Researcher: The target is a DUF1292 domain-containing protein from Lachnospiraceae, possibly just one domain of it: MRVLLKNFETGDFYVKEAYEVSYGIVDVDTEQRAVVFELSDGTGDFGIKGLSPEEGNELVRKVAIQGYIDLTHYEDVYFEPYFDEDEE

The starting binder is a nanobody, numbered sequentially along its chain: QVQLVESGGGLVRTGGSLRLSCAASGSTSRRGRMKWYRQAPGLQREWIATIFRGGFVLYASSVEGRFTGSRENEETVYLYLNNLEPEDTAVYYCEVYDVEEERDYWGQGTQVTVSS

Backbone model:
């Protein structure tokens, strides 16, 4: 699956290859949800938080059918390392 | 080569709890994320949770609030099953993906049986 992204500092578009996309729950207490892309080049995973179930499932469905998704309108599509100690 | 071994399954009554374990071994054990799936007889394999390298967990909506995933270390993850119902009866599998090999690795599975 090809993901089109935008570098908002330079305005350049770039592509990442993802081997999997999932929508799920990241924090049960706040009901926070995300779509997460797992990257084929081993550079890590990234995602979009704060999606409703309808929005997240539609995004997953679209990328699964098309094999391609345009995320150039999302400025912050990066997940930080999950072991951040302030997560408590 | 990666080998995965699930354990902790068994027979429990409705409302019971179990802790499943998945231990990974092999030359590429630092592959990042580990996933839990289950498969009941006659059904498709169902994704349950992804436990990422840093211990962050993404859950399927179907198990929200009842199951908890955690990471002990780079090779071992747990799935804590609470408030079990007969519909949770399945073989539970763990899975890793090796990005360099472009290969999935699966464990043999551990049977969970929930009686009424």
């Amino acid at each position: 699956m090809r993901v089109l992204l935008k570098n908002f500092e330079t305005g350049d578009f770039y592509v990442k290859e993802a081997y999997e996309v999932s929508y799920g729950i990241v924090d049960v207490d706040t009901e926070q949800r995300a779509v997460v892309f797992e990257l084929s080049d081993g550079t890590g995973d990234f995602g979009i938080k704060g999606l409703s179930p309808e929005e997240g499932n539609e995004l997953v469905r679209k990328v699964a059918i098309q094999g391609y998704i345009d995320l150039t309108h999302y400025e912050d599509v990066y997940f930080e390392p999950y072991f951040d100690e302030d997560e408590e | 080569q990666v080998q995965l071994v699930e354990s902790g399954g068994g027979l429990v009554r409705t409302g019971g709890s179990l802790r499943l374990s998945c231990a990974a071994s092999g030359s590429t054990s630092r592959r990042g994320r580990m996933k839990w799936y289950r498969q009941a007889p006659g059904l498709q394999r169902e994704w349950i949770a992804t436990i990422f390298r840093g211990g962050f967990v993404l859950y399927a909506s179907s198990v929200e609030g009842r199951f908890t995933g955690s990471r002990e270390n780079e090779e071992t993850v747990y799935l804590y099953l609470n408030n079990l119902e007969p519909e949770d009866t399945a073989v539970y599998y763990c899975e890793v993906y090796d990005v360099e090999e472009e290969r999935d690795y699966w464990g043999q599975g551990t049977q969970v049986t929930v009686s009424s």

Where do they meet?

Modeller: On the target's strands. The binder's CDR1 residues Arg33 and Lys35 form salt bridges with target Glu20 and Glu38, CDR2 covers the area around target Ile25, Val26 and Val36, and CDR3 reaches target Tyr19. All structures and changes in binding here are predictions, not measurements. Each step is compared with the parent, the best design so far.

Researcher: What comes of Phe52 to Tyr with Phe56 to Met, in CDR2?

Modeller: Computed binding is about the same, so the parent stays. Tyr52 keeps the ring's contacts, reaches target Glu80 and hydrogen-bonds to target Glu38. Met56 extends from target Val26 to Val36 and Tyr78. The extra contacts bring no net gain.

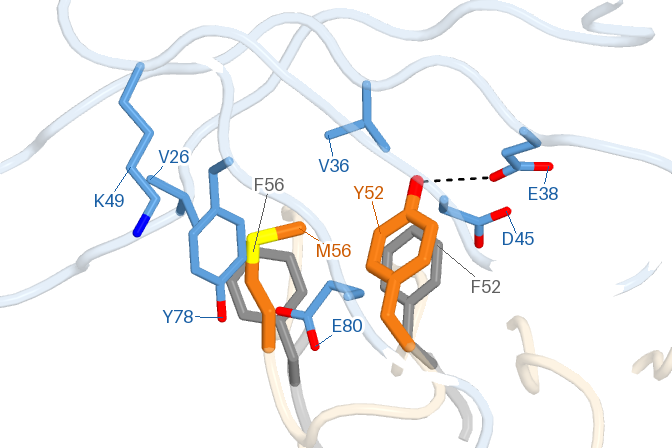
Phe52 to Tyr and Phe56 to Met near target Val26, Val36 and Glu38, with old side chains gray, new ones orange and target residues blue. Only one of the repeated predictions is pictured each time, with dashes for its possible hydrogen bonds; some don't hold up in repeat predictions, and the text doesn't count them.

Researcher: And Phe56 to Ala with Tyr59 to Ala, also in CDR2?

Modeller: The pair ranks far worse, with no reliable placement on the target. The parent's rings rest against target Val26 and Ile25, respectively. Losing that nonpolar surface may be the cause, though neither substitution can be singled out.

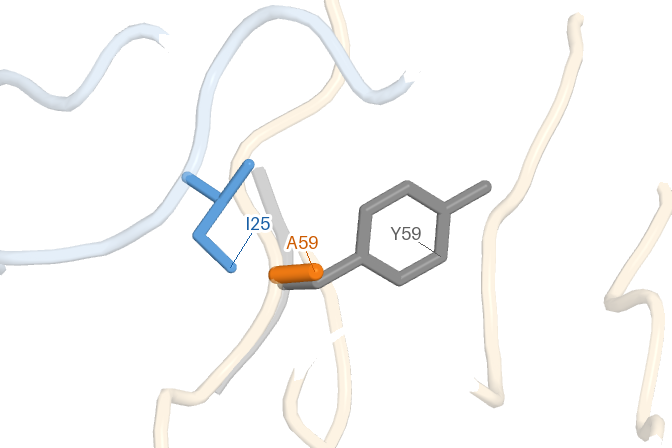
Tyr59 to Ala beside target Ile25.

Researcher: What about Gly32 to Pro in CDR1 with Tyr97 to Arg in CDR3?

Modeller: Computed binding goes up, and this becomes the parent. Position 32 makes no lasting contact either way, and Arg97 lies against target Tyr19 as the tyrosine does. Binder Arg33 switches its bridge from target Glu20 to Asp45. Proline may stiffen the loop and arginine may suit this acidic target, but their effects are not separable.

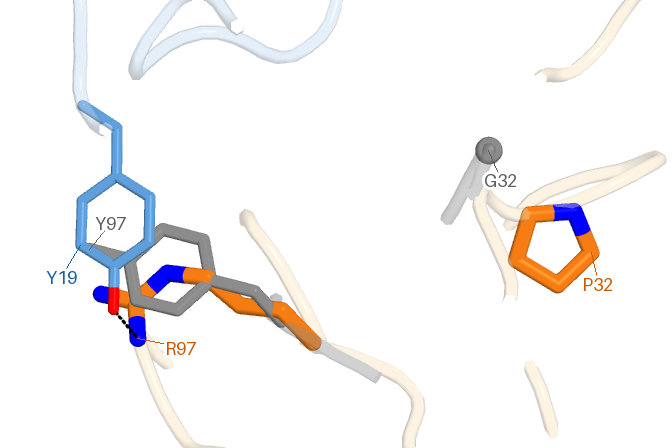
Tyr97 to Arg and Gly32 to Pro, with target Tyr19.

Researcher: How does Phe52 to Ile fare with Val99 to Tyr, in CDR3?

Modeller: Far worse in the ranking, and the complex becomes uncertain. In the parent, Phe52 covers target Val36, Glu38 and Asp45, while Val99 meets the loop at target Asp41 and Gly42. Either removing a flat ring or crowding that loop could be responsible.

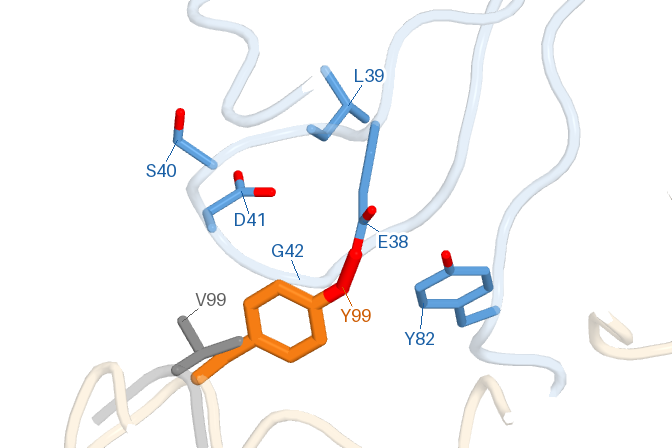
Val99 to Tyr near target Ser40, Asp41 and Gly42.

Researcher: Take Gly54 to Phe with Leu58 to Met, in CDR2.

Modeller: They are predicted to weaken binding greatly, leaving no trustworthy arrangement to inspect. The parent's Gly54 only grazes target Glu80, Pro81 and Phe83, while Leu58 sits over target Ser22, Gly24 and Val36. The turn may need glycine's flexibility, or the strand leucine's shape.

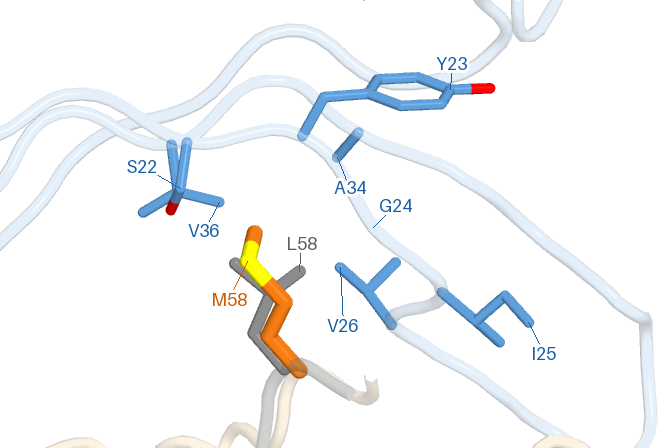
Leu58 to Met near target Ser22, Gly24 and Val36.

Researcher: And Val57 to Ile, in CDR2?

Modeller: It ranks about level and is not kept. Both side chains only brush target Ile25 and Val26, so the extra carbon probably has little to press against.

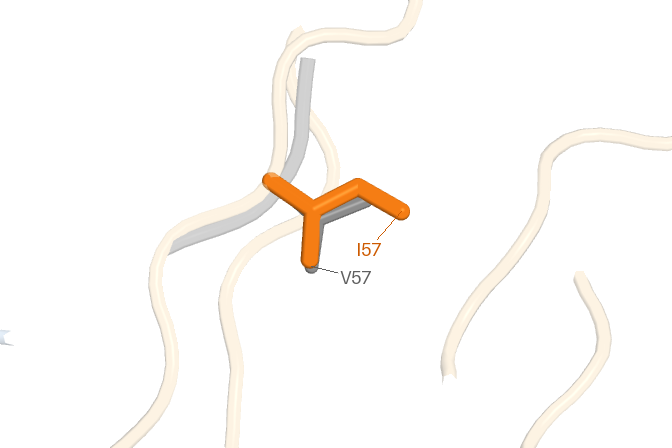
Val57 to Ile, with no target residue close enough to draw.

Researcher: What does binder Arg33 to Lys do in CDR1?

Modeller: Computed binding hardly moves, and arginine stays. Lysine keeps the salt bridges to target Glu38 and Asp45, exchanging a hydrogen bond to target Leu39's backbone for one to Tyr19. Binder Phe52 and Phe56 lose some contact. The two positive side chains appear interchangeable here.

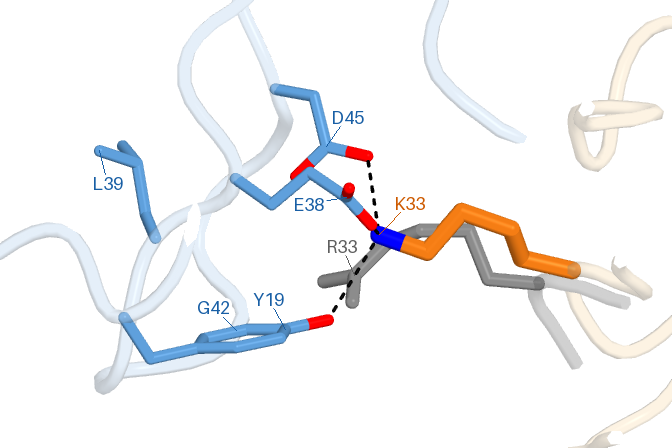
Binder Arg33 to Lys among target Tyr19, Glu38, Leu39 and Asp45.

Researcher: How about Arg53 to Asn with Leu58 to Phe, in CDR2?

Modeller: Computed binding goes down. Position 53 trades a hydrogen bond to target Gly42's backbone for contacts with target Asp45 and Tyr82, and Phe58 covers more strand. But the binder shifts, breaking its bridges from Lys35 to target Glu20 and Glu38, and from Arg33 to target Asp45. Those losses may outweigh the new packing.

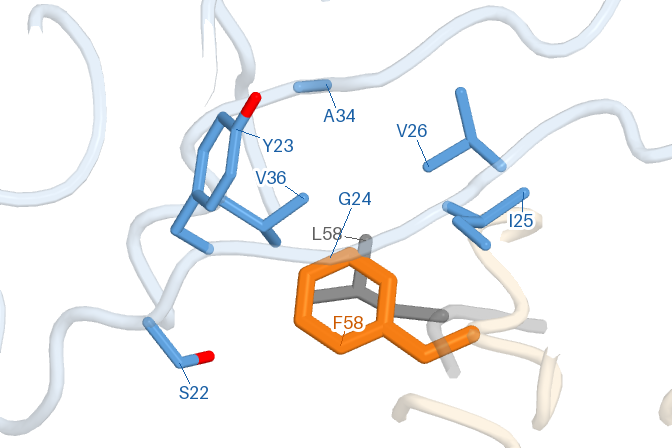
Leu58 to Phe over target Ser22 through Val26, and Val36.

Researcher: And Arg53 to Phe with Phe56 to Arg?

Modeller: This exchange is predicted to strengthen binding, and both are carried forward. Phe53 gives up the bond to target Gly42 and settles against target Tyr82 and Phe83. Arg56 leaves target Val26, Val36 and Tyr78 to bridge to Asp45, replacing binder Arg33 there, and touches target Glu80. The binder shifts, bringing framework Trp47 onto target Ser22 and Leu58 onto target Val26. Ring meeting rings and positive meeting negative plausibly both help.

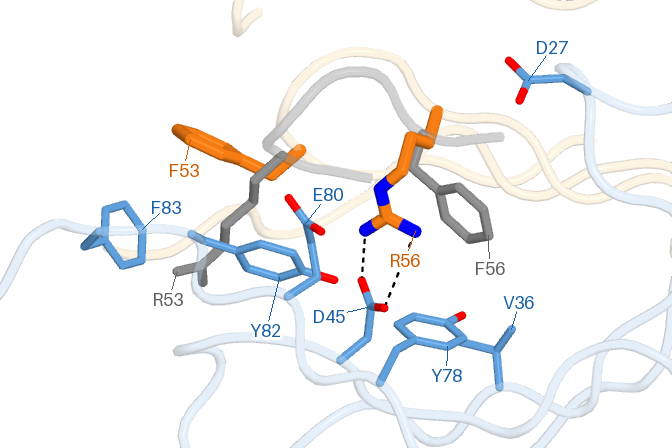
Phe56 to Arg and Arg53 to Phe near target Asp45, Glu80, Tyr82 and Phe83.

Researcher: What happens with Phe53 to Thr?

Modeller: It ranks worse. Threonine still touches target Tyr82 but loses Phe83. As this substitution comes alone, it suggests that a large ring spanning both is useful.

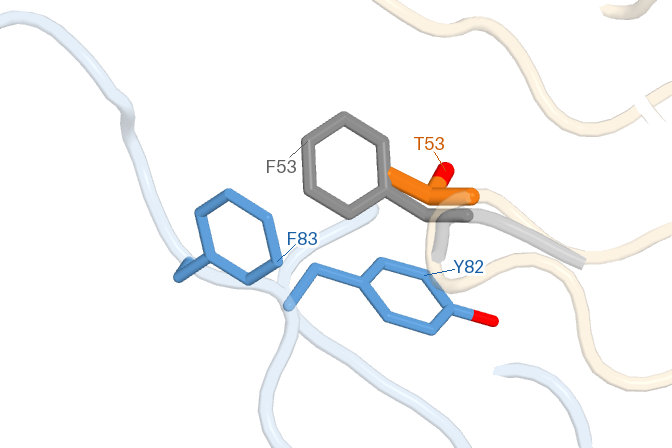
Phe53 to Thr beside target Tyr82 and Phe83.

Researcher: And Lys35 to Tyr, in CDR1?

Modeller: Computed binding drops sharply, and the binder has no dependable position. Lysine bridges target Glu20 and Glu38. A bulky, neutral ring cannot balance those charges and may not fit between them.

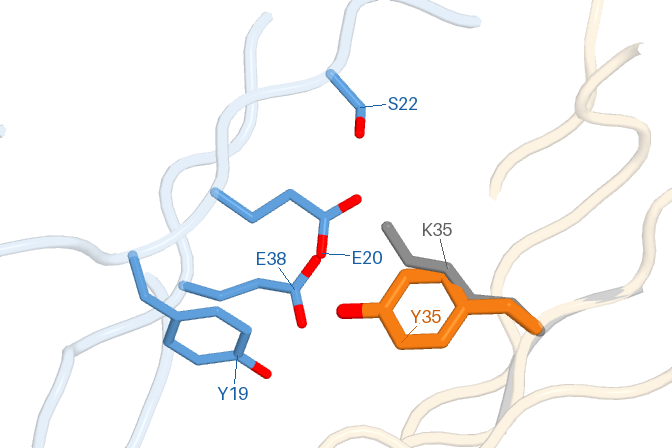
Lys35 to Tyr, laid onto the parent's pose, near target Glu20 and Glu38.

Researcher: What about Pro32 to Phe with Tyr59 to Gly?

Modeller: That design ranks far worse. Pro32 touches target Tyr82 in the parent, whereas Phe32 finds no stable partner. Gly59 keeps the backbone hydrogen bond to target Ile25 but loses the side-chain packing. Binder Lys35 also loses its bridge to target Glu38. Any of these could contribute.

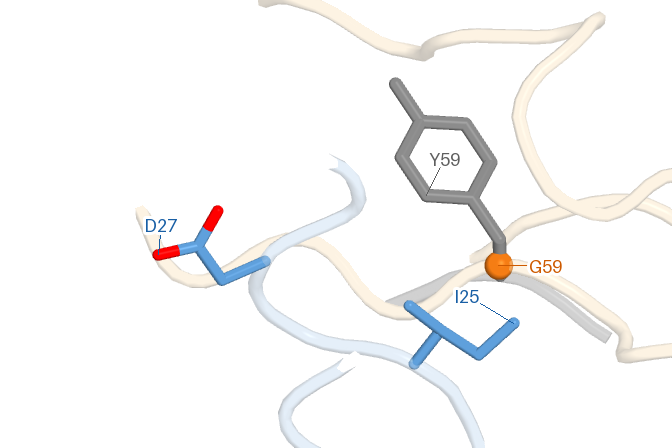
Tyr59 to Gly near target Ile25 and Asp27.

Researcher: Take Arg56 to His with Arg97 to Ala.

Modeller: Together they are predicted to weaken binding. His56 still touches target Glu80, but its link to target Asp45 is a hydrogen bond instead of a salt bridge. Ala97 scarcely reaches target Tyr19. Shedding positive charge and reach probably costs something on this acidic surface.

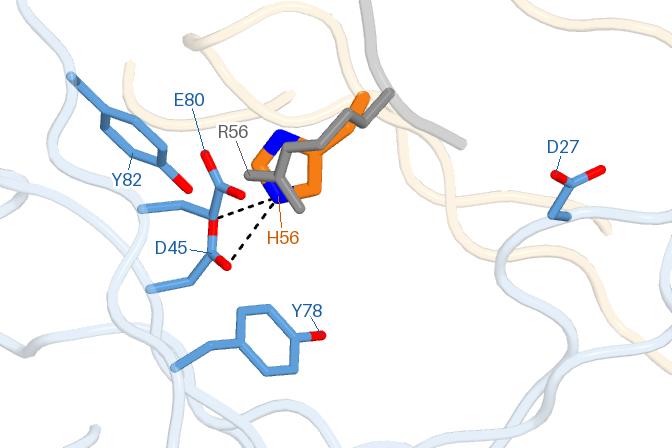
Arg56 to His near target Asp45 and Glu80.

Researcher: How do Phe53 to Leu and Leu58 to Asn fare?

Modeller: Computed binding goes down a long way. Leu53 leaves target Tyr82 and Phe83 and merely skims Glu87. Of leucine's broad patch on the target, polar Asn58 retains only Val26. The binder shifts and its Phe52 loses target Val36, suggesting that the nonpolar core is disrupted.

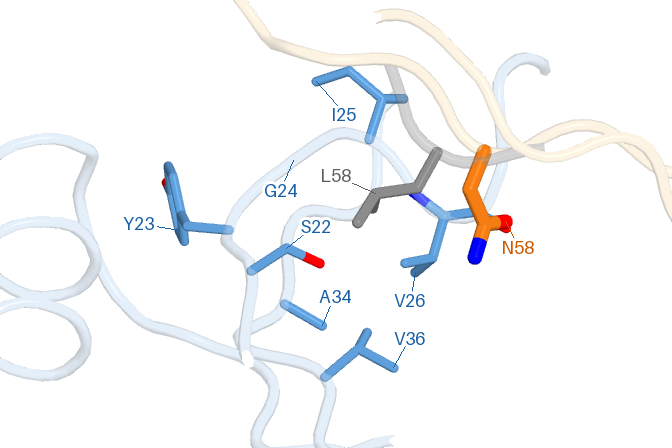
Leu58 to Asn near target Ser22, Gly24, Val26 and Val36.

Researcher: And binder Arg33 to Asn?

Modeller: It ranks better and becomes the parent. Here arginine bridges to target Glu38 and hydrogen-bonds to Tyr19. Asparagine instead hydrogen-bonds to target Glu38 and Tyr82, and lies against that ring. With binder Lys35 already pairing with Glu38, a short amide may fit better than another long, charged chain.

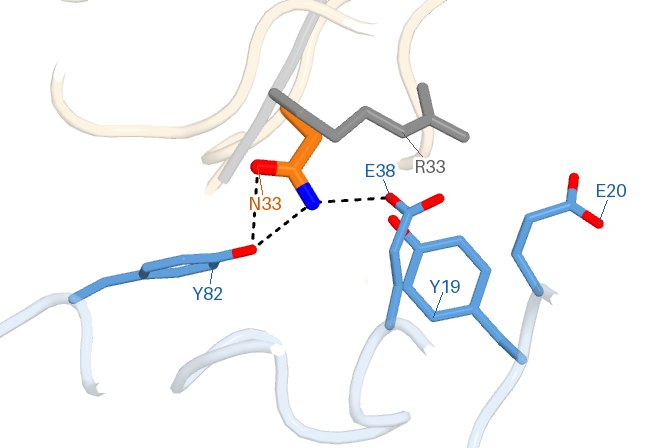
Binder Arg33 to Asn among target Tyr19, Glu38 and Tyr82.

Researcher: What of Phe52 to His with Phe53 to Ile?

Modeller: They are predicted to weaken binding severely. Ile53 still meets target Tyr82 and Phe83, but His52 abandons target Val36, Glu38 and Asp45 for Tyr82, and binder Leu58 loses target Ser22. The contacts point toward position 52, though the pairing prevents certainty.

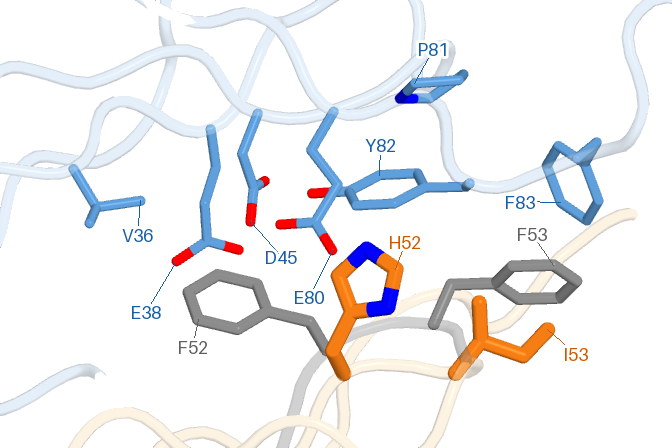
Phe52 to His and Phe53 to Ile near target Val36, Glu38, Tyr82 and Phe83.

Researcher: And Val57 to Ile on this parent?

Modeller: Computed binding is essentially unchanged, so valine stays. Either residue remains at the fringe of target Ile25 and Val26.

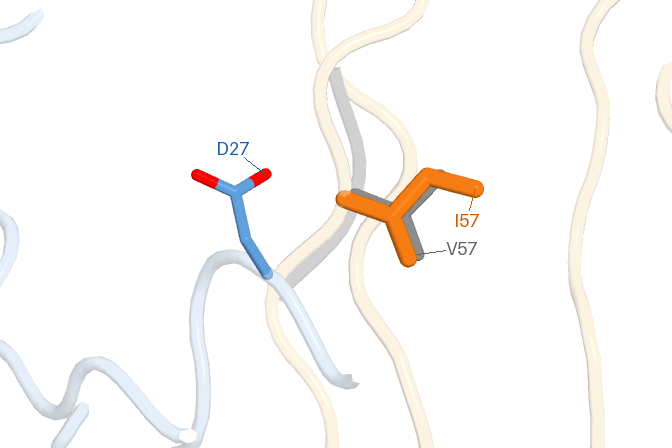
Val57 to Ile, with target Asp27.

Researcher: Which design is best overall?

Modeller: The one carrying Gly32 to Pro, Arg33 to Asn, Arg53 to Phe, Phe56 to Arg and Tyr97 to Arg. It ranks far better than the start, with a confidently predicted interface.

Its sequence is: QVQLVESGGGLVRTGGSLRLSCAASGSTSRRPNMKWYRQAPGLQREWIATIFFGGRVLYASSVEGRFTGSRENEETVYLYLNNLEPEDTAVYYCEVRDVEEERDYWGQGTQVTVSS

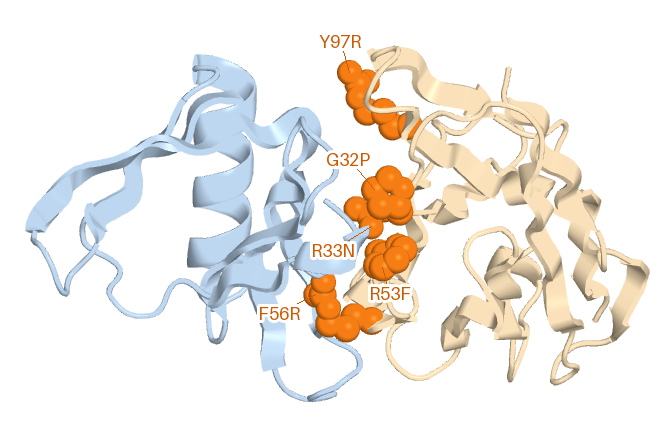
The whole final complex, with the target pale blue, the binder pale orange and side chains that differ from the start as orange spheres.

Researcher: So what does this target want from a binder?

Modeller: The predictions favor a nonpolar core with well-placed charges around it. Binder Phe52 and Leu58 cover the strands around target Val36, while Tyr59 pairs backbones with target Ile25. Binder Lys35 bridges target Glu20 and Glu38, Arg56 meets target Asp45, and Arg97 lies against target Tyr19. The loop at target Tyr82 and Phe83 suits a ring at binder position 53, with a short amide at 33 and proline at 32 alongside.

Single substitutions give the clearest evidence: Lys35 over tyrosine, Phe53 over threonine and Asn33 over arginine. Paired ones caution against replacing Leu58, removing the ring at 59, putting isoleucine or histidine at 52, or adding bulk at 32, 54 or 99. Extra contacts alone need not improve predicted binding, especially when a shift breaks Lys35's salt bridges.